Substitutions in a minibinder directed at a VOC family protein

The target was a VOC family protein from Oscillospiraceae, or possibly one domain of it.

Target sequence: MSVSILDKLTPKVHAGYIVEDVEACLKSVQEKFGCALDVKSYIFAPTKSWSGGVDLGKLEMRIAMCPIGDKISMEFIQPLTPAGYHFLSLVASGDNLNHLAFTTDRFDECRAEVEAMGAVFVYEMVANDPVKGYRRNIYAKIPDIPGIVEILENATAYRPEEA

The site comprised a helical stretch of the target (F87, L88, V91 and A92), a strand (V120 to V122) and nearby loops (S51, G52, V54 to G57 and P82 to G84). The binder was a helical minibinder of 93 residues.

Starting sequence: SKAARNFLKVLEYFKDQLKEAQEEEEEGEDPEEVEAKLEELKRQIKQTIFALRFDVFPDDPEAKEALDAAKERVDDDPLEVIEELIDLAEAAA

In silico complex, binder last:
Amino acid sequence: MSVSILDKLTPKVHAGYIVEDVEACLKSVQEKFGCALDVKSYIFAPTKSWSGGVDLGKLEMRIAMCPIGDKISMEFIQPLTPAGYHFLSLVASGDNLNHLAFTTDRFDECRAEVEAMGAVFVYEMVANDPVKGYRRNIYAKIPDIPGIVEILENATAYRPEEA
Amino acid sequence: SKAARNFLKVLEYFKDQLKEAQEEEEEGEDPEEVEAKLEELKRQIKQTIFALRFDVFPDDPEAKEALDAAKERVDDDPLEVIEELIDLAEAAA
């Protein structure tokens, strides 16, 4: 009997929000929750990304990972390019809670298992940079399960031949 | 549906941008810049077809078939495709 996908995912969860303005969201969190945040946003550009086999071109987004206490993080994602999955999600829904994210050291196995469940990969990417290394990422819409499950490969060494 | 109404905003925006780019192309303005704009719009339309397929029409085989056929025509007939997408989204709105 094969190991369940739940045993292959690290129990580390963040909630991904697609938003119009990351800095406004960070300010609101600090004001509403009464906490001082030492969180800085940054610009992220995946090395490549695609949806449904379609190359999404060069995408940039502003991201902030905002820890809330010691149990969960809120990841705010602001599309800066008016293209791609995150931009279309923002247009369709406005500021929205988009996904729950899990990490794994067994990315290919997890991808194959959610695909066998009938998942549609609404967004896929590779990030490969000297600072954070190489990692793959999928957003999976699994039939009969509301919302998006993000499966993020734990980073490995930067691959300069694939840059 | 609410998703369909939101997607109509994006589709009308792309339609307007596509018409503007095609007018610039016919007038012979900056051909390299216009070609890049048109290729980007075609890429965005393909992404939108994918999103409509799963966010608006998850349980509609006829709409999915129309969307799949439309995807194959984006490069050749982008304005015709965008108008078909608007009609599909309006029907679901």
């Amino acid at each position: 009997m094969s190991v369940s996908i739940l045993d292959k995912l690290t129990p580390k969860v963040h909630a991904g929000y697609i938003v119009e303005d990351v800095e406004a969201c960070l300010k609101s969190v600090q004001e509403k929750f009464g906490c001082a945040l030492d969180v800085k946003s940054y610009i992220f550009a995946p090395t490549k990304s695609w949806s449904g086999g379609v190359d999404l071109g060069k995408l940039e987004m502003r991201i902030a990972m905002c820890p809330i206490g010691d149990k969960i993080s809120m990841e705010f994602i602001q599309p800066l390019t008016p293209a791609g999955y995150h931009f279309l999600s923002l247009v369709a829904s406005g500021d929205n809670l988009n996904h729950l994210a899990f990490t794994t050291d067994r990315f290919d196995e997890c991808r194959a298992e959610v695909e066998a469940m009938g998942a549609v990969f609404v967004y896929e990417m590779v990030a490969n940079d000297p600072v954070k290394g190489y990692r793959r990422n999928i957003y999976a819409k699994i039939p009969d399960i509301p919302g998006i499950v993000e499966i993020l490969e734990n980073a490995t060494a930067y691959r300069p031949e694939e840059a | 549906s609410k998703a369909a109404r939101n997607f109509l905003k994006v589709l009308e925006y792309f339609k307007d941008q596509l018409k503007e780019a095609q007018e610039e192309e016919e007038e012979g303005e900056d051909p390299e810049e216009v070609e890049a704009k048109l290729e980007e719009l075609k890429r965005q339309i393909k992404q939108t077809i994918f999103a409509l397929r799963f966010d608006v029409f998850p349980d509609d085989p006829e709409a999915k078939e129309a969307l799949d056929a439309a995807k194959e025509r984006v490069d050749d007939d982008p304005l015709e495709v965008i108008e078909e997408l608007i009609d599909l989204a309006e029907a679901a709105a």

Each candidate was made from the running best, initially the starting design, and compared with it. All structures and changes in binding were computed, not measured.

1. The variant with K to E at position 9 and T to V at position 48 was predicted to be the stronger binder. The starting design could not be placed reliably on the target, whereas V48, in the binder's second helix, now rested against target L88. E9, in the first helix, made no lasting contact. Exchanging a hydroxyl for a methyl group plausibly suited the leucine, although neither substitution was tested alone. Both were carried forward.

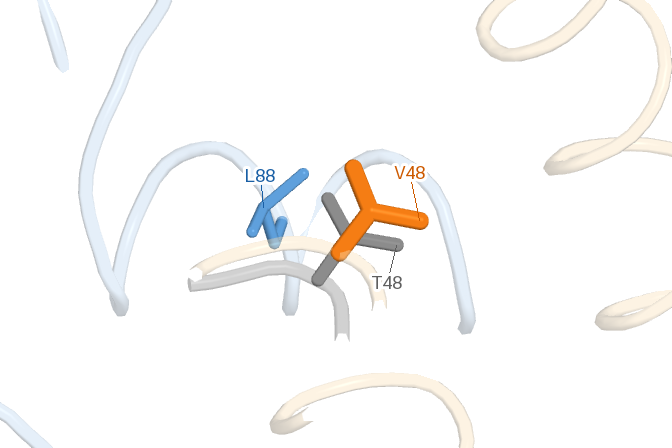
T to V at position 48 is shown beside target L88, with the old side chain in gray, the new one in orange and the target in blue. Only one of the repeated predictions is pictured each time, with dashes for its possible hydrogen bonds; the discussion ignores those that don't recur across predictions.

2. Given A to Y at position 3 and V to W at position 48, the binder was expected to bind far worse. A3 had lain against target A92 and V48 against target L88, but the variant had no dependable bound arrangement. Either aromatic ring may have crowded a close fit, and neither was kept.

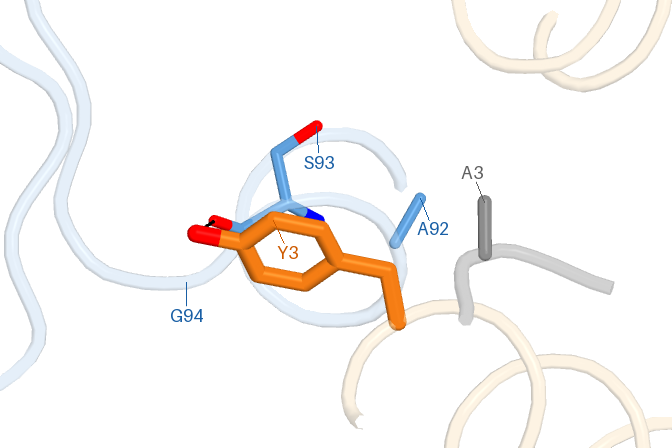
A to Y at position 3 is shown with target A92, S93 and G94.

3. With Q to I at position 44, the predicted interaction benefited greatly. Q44 had made no persistent contact, while I44 packed against target A83. A branched hydrocarbon probably covered this small nonpolar loop residue better than a polar amide could. This candidate became the running best.

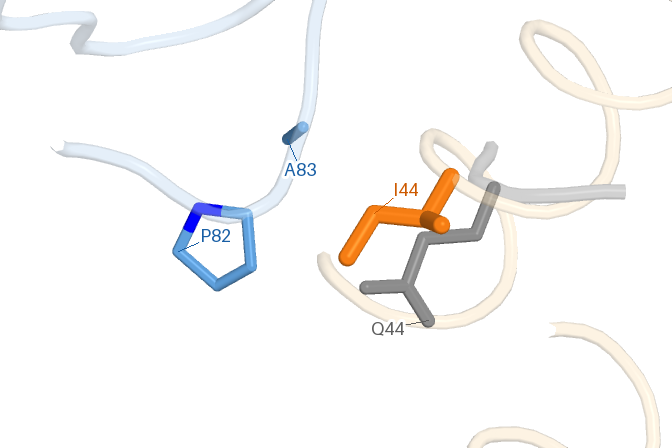
Q to I at position 44 is shown with target P82 and A83.

4. The candidate carrying E to R at position 40 and E to A at position 65 was modelled as much the weaker binder and was dropped. Neither position engaged the target steadily before or after, so the contacts did not explain the result.

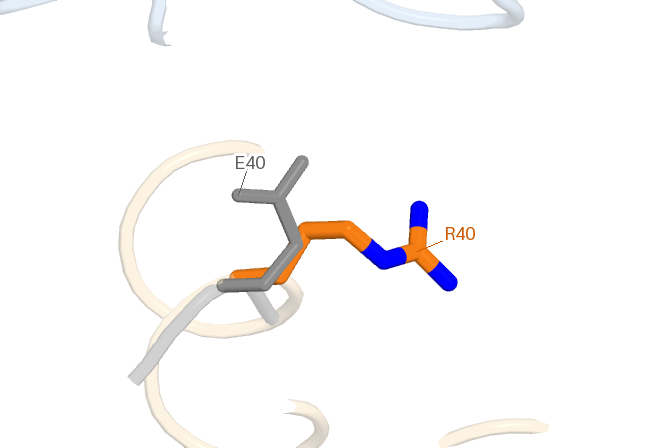
E to R at position 40 is shown, with no target residue near enough to draw.

5. With F to I at position 7 and Q to V at position 47, the binder was predicted to bind far worse. F7 had covered target V91 and A92, while Q47 had leaned on target L56 and hydrogen-bonded to the backbone of target G84. The variant could not be positioned with confidence and was discarded. Both replacements had less reach, and a valine side chain cannot form that bond, so either could have been responsible.

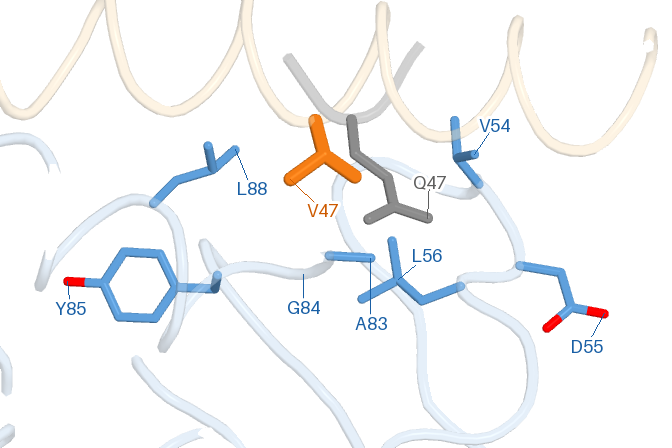
Q to V at position 47 is shown among target residues including L56, G84 and L88.

6. The computed interaction benefited from L to A at position 8 and Y to A at position 13. Neither position held a steady contact in either design, but binder F7 gained packing against target L88 and binder V10 against target F87. Binder K71 lost its hydrogen bond to the backbone of target G52. The small, helix-favoring alanines may have let the first helix settle differently against the target. Both were retained.

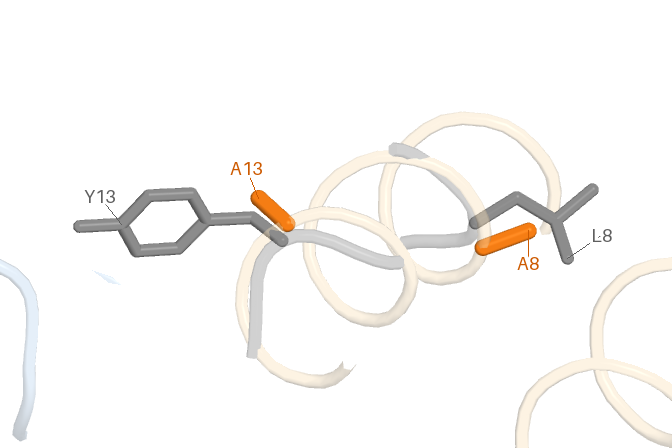
L to A at position 8 and Y to A at position 13 are shown, with no target residue near enough to draw.

7. The variant with R to L at position 43 was the weaker binder in prediction. R43 had only grazed target V54, D55 and G57. L43 packed against target D55 and L56, while binder F54 lost contact with target V122 and K141. Arginine may have suited the surroundings of the acidic target D55 better than a hydrocarbon did, and it stayed in place.

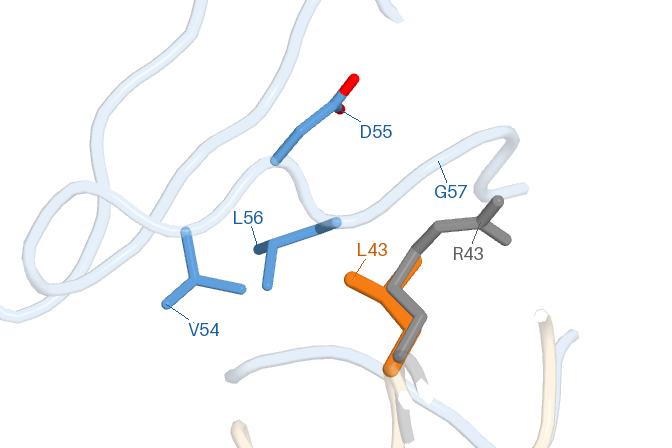
R to L at position 43 is shown with target V54, D55, L56 and G57.

8. Given R to W at position 43 and Q to I at position 47, the binder was expected to bind far worse. No reliable complex emerged, and the pair was rejected. Tryptophan added bulk where R43 had skimmed the target loop, and isoleucine removed the amide that bonded to target G84. Their effects could not be separated.

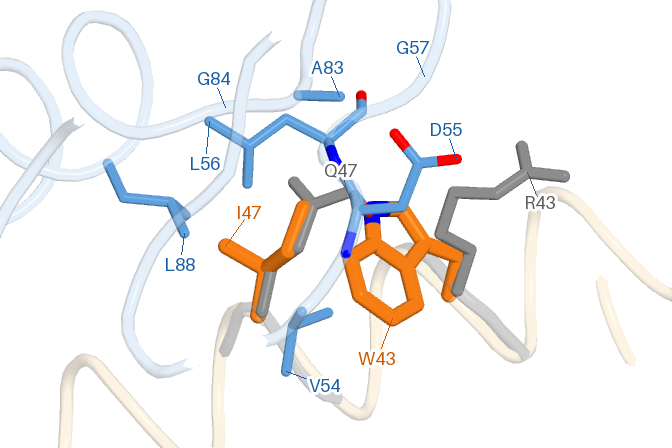
R to W at position 43 and Q to I at position 47 are laid onto the earlier design's pose, near target V54 to G57, A83, G84 and L88.

9. The predicted interaction suffered greatly with R to K at position 43 and A to I at position 51. K43 packed against target V54, I51 added target Y85 to the alanine's contact with target L88, and binder F50 reached target V120. However, binder I44 lost target A83, and binder F54 lost target V122 and K141. The pair may have shifted the second helix, trading useful contacts for poorer ones, and it was not kept.

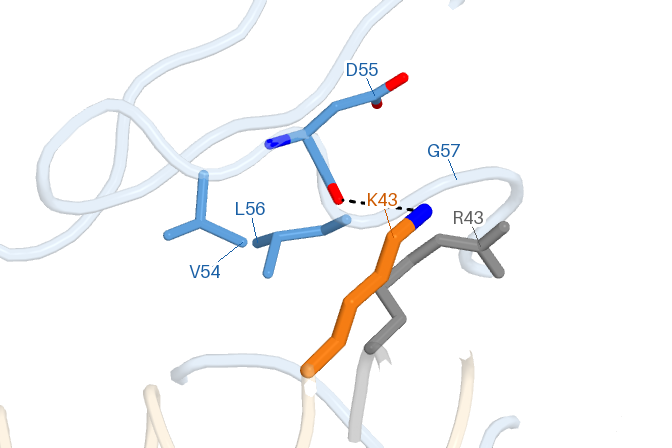
R to K at position 43 is shown with target V54, D55, L56 and G57.

10. The candidate with A to L at position 3 was computed to be much the weaker binder. A3 had fitted against target A92, whereas the leucine variant found no convincing placement. Together with the earlier tyrosine variant, this suggested room for only a small side chain, and alanine was retained.

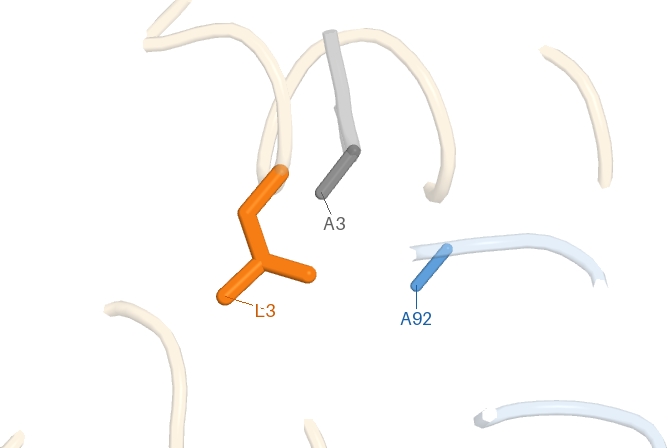
A to L at position 3 is shown with target A92.

11. With R to K at position 43 and K to R at position 71, the binder was predicted to bind worse. Position 43 lost its faint contact with target G57, and position 71, in the third helix, lost an equally faint one with target G52. Binder F54 also parted from target K141. Since both substitutions preserved charge, side-chain shape presumably mattered. Neither was adopted.

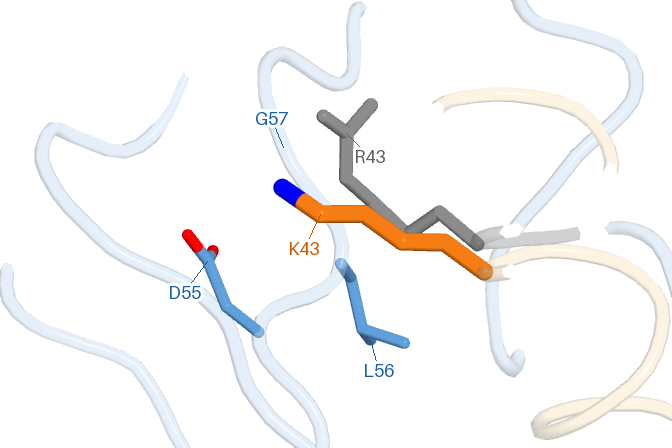
R to K at position 43 is shown with target D55, L56 and G57.

12. The modelled interaction suffered greatly from N to M at position 6 and F to W at position 54. M6 still lay against target V91 but lacked the asparagine's hydrogen bond to its backbone. W54 kept target V122 and exchanged target K141 for Y85, while binder D55 lost target A92. The larger ring, the missing bond or both may have been at fault, and the running best stood.

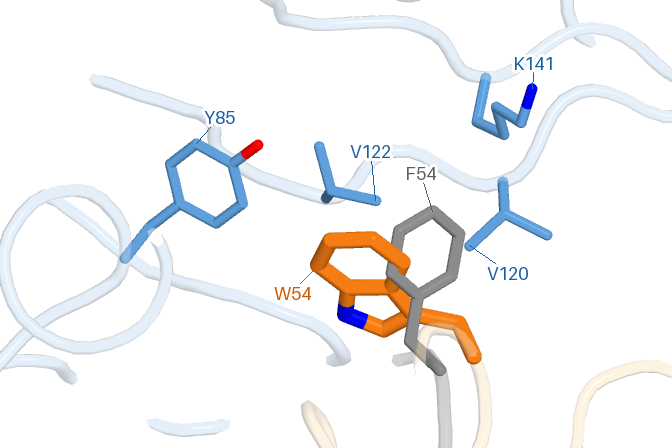
F to W at position 54 is shown with target Y85, V120, V122 and K141.

13. The variant with Q to S at position 47 and V to W at position 48 was predicted to be a far weaker binder. Its position on the target was uncertain, and it was set aside. Serine was probably too short to replace the glutamine's contacts with target L56 and G84, and tryptophan may again have been too large beside target L88.

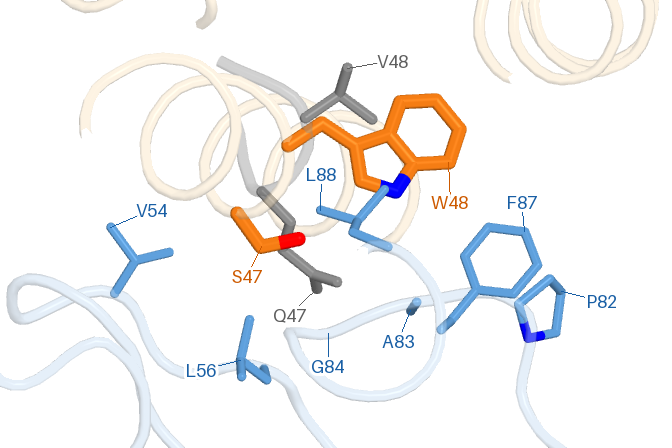
Q to S at position 47 and V to W at position 48 are shown among target residues including L56, G84 and L88.

14. Given N to I at position 6 and F to M at position 7, the binder was expected to bind far worse. The substitutions removed both the amide that bonded to target V91 and the ring that spanned target L88, V91 and A92. Either loss might have explained why no trustworthy complex was obtained. Neither substitution was carried forward.

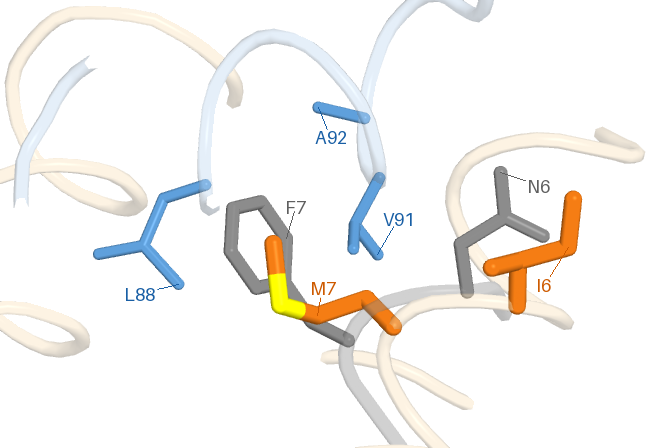
N to I at position 6 and F to M at position 7 are shown with target L88, V91 and A92.

15. With F to Q at position 54 and D to E at position 55, the predicted interaction benefited. F54 had packed against target V122 and K141, yet Q54 merely brushed target V120, and E55 kept the aspartate's contact with target A92. The contacts did not account for the gain, although glutamate generally favors a helix more than aspartate does. This candidate became the running best.

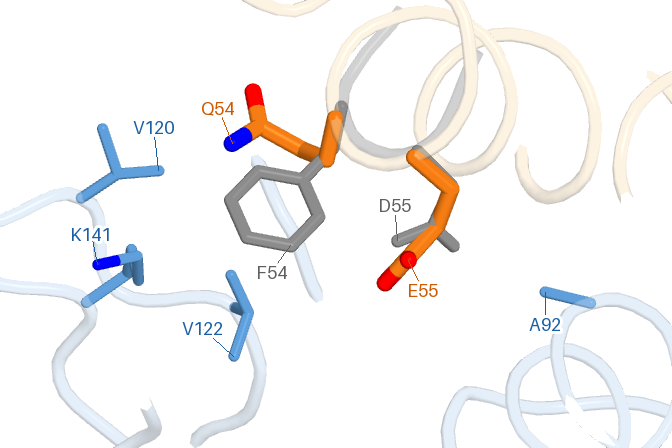
F to Q at position 54 and D to E at position 55 are shown with target A92, V120, V122 and K141.

16. The variant with N to G at position 6 was computed to be neither stronger nor weaker, and was not adopted. Glycine gave up the hydrogen bond to target V91 and kept only a glancing contact with it. That bond therefore appeared dispensable, and its loss alone was unlikely to explain candidates 12 and 14.

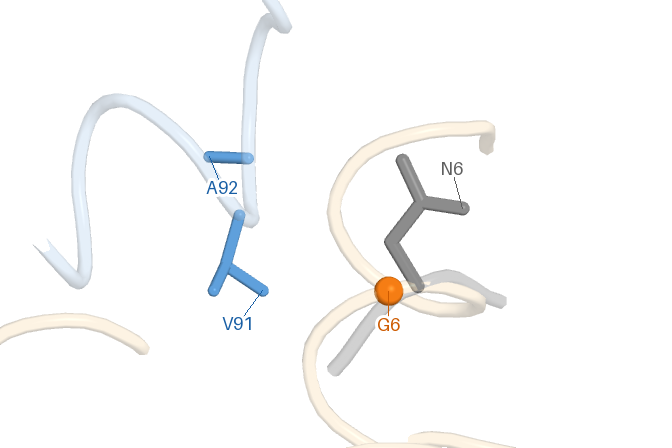
N to G at position 6 is shown with target V91 and A92.

17. Given E to M at position 55 and K to V at position 71, the binder was expected to bind about as well as before. M55 lay against target Y85, L88 and S89 in place of A92, while V71 lost the lysine's light contacts with target G52 and V54. The effects may have been small or may have cancelled, and the running best was unchanged.

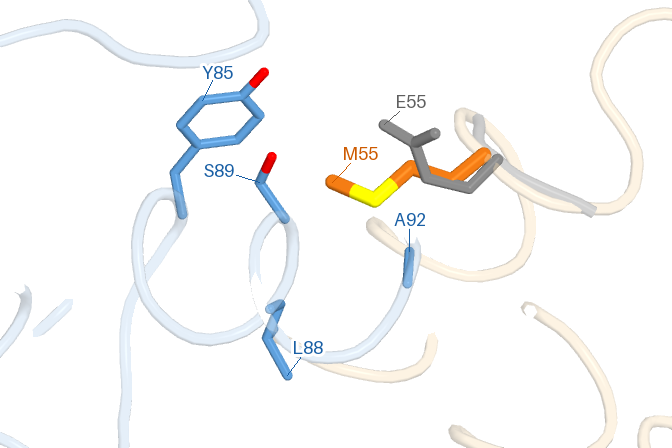
E to M at position 55 is shown with target Y85, L88, S89 and A92.

18. The predicted interaction suffered with E to Y at position 55 and K to F at position 71. Y55 kept the contact with target A92, packed against target S89 and hydrogen-bonded to target Y85 and S89. F71 rested on target V54, which the lysine had only grazed. These added contacts did not explain the decline, and the pair was discarded.

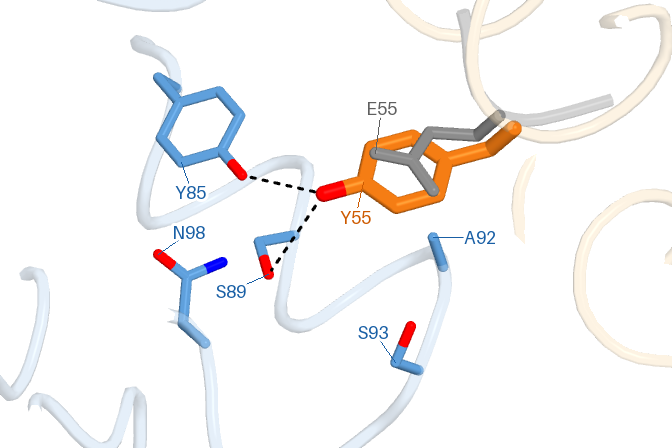
E to Y at position 55 is shown with target Y85, S89, A92, S93 and N98.

The best design overall was candidate 15, which was predicted to bind far better than the starting design and had a confidently modelled interface. It carried E9 and V48 from candidate 1, I44 from candidate 3, A8 and A13 from candidate 6, and its own Q54 and E55.

Final sequence: SKAARNFAEVLEAFKDQLKEAQEEEEEGEDPEEVEAKLEELKRIIKQVIFALRQEVFPDDPEAKEALDAAKERVDDDPLEVIEELIDLAEAAA

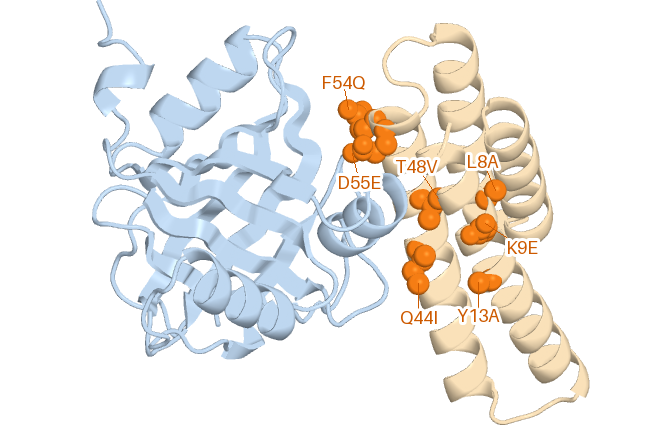
The final complex is shown with the target in pale blue, the binder in pale orange and the side chains that differ from the start as orange spheres.

The predictions favored a closely fitted, mostly nonpolar face built from two binder helices. On the first, a small A3 met target A92, the aromatic F7 covered target L88, V91 and A92, and V10 met target F87 and V91. On the second, the compact V48 and A51 rested on target L88, and a branched hydrophobic I44 against target A83 gave the clearest gain from a single substitution. Binder Q47 supplied an amide for the backbone of target G84, and every candidate lacking it fared far worse, though each also carried another substitution. Binder K46 against target V54, and binder F50 against target S51, G52 and V122, extended the interface but were never varied. The polar pair Q54 and E55 was preferred to the original residues, whereas the hydrogen bond from binder N6 appeared optional.

The predictions argued against added bulk at binder position 3 and, on the less direct evidence of paired substitutions, at positions 48, 51 and 54. They also favored keeping binder R43 and the pair E40 and E65, despite their slight or absent contacts. Extra contacts alone were a poor guide to stronger predicted binding.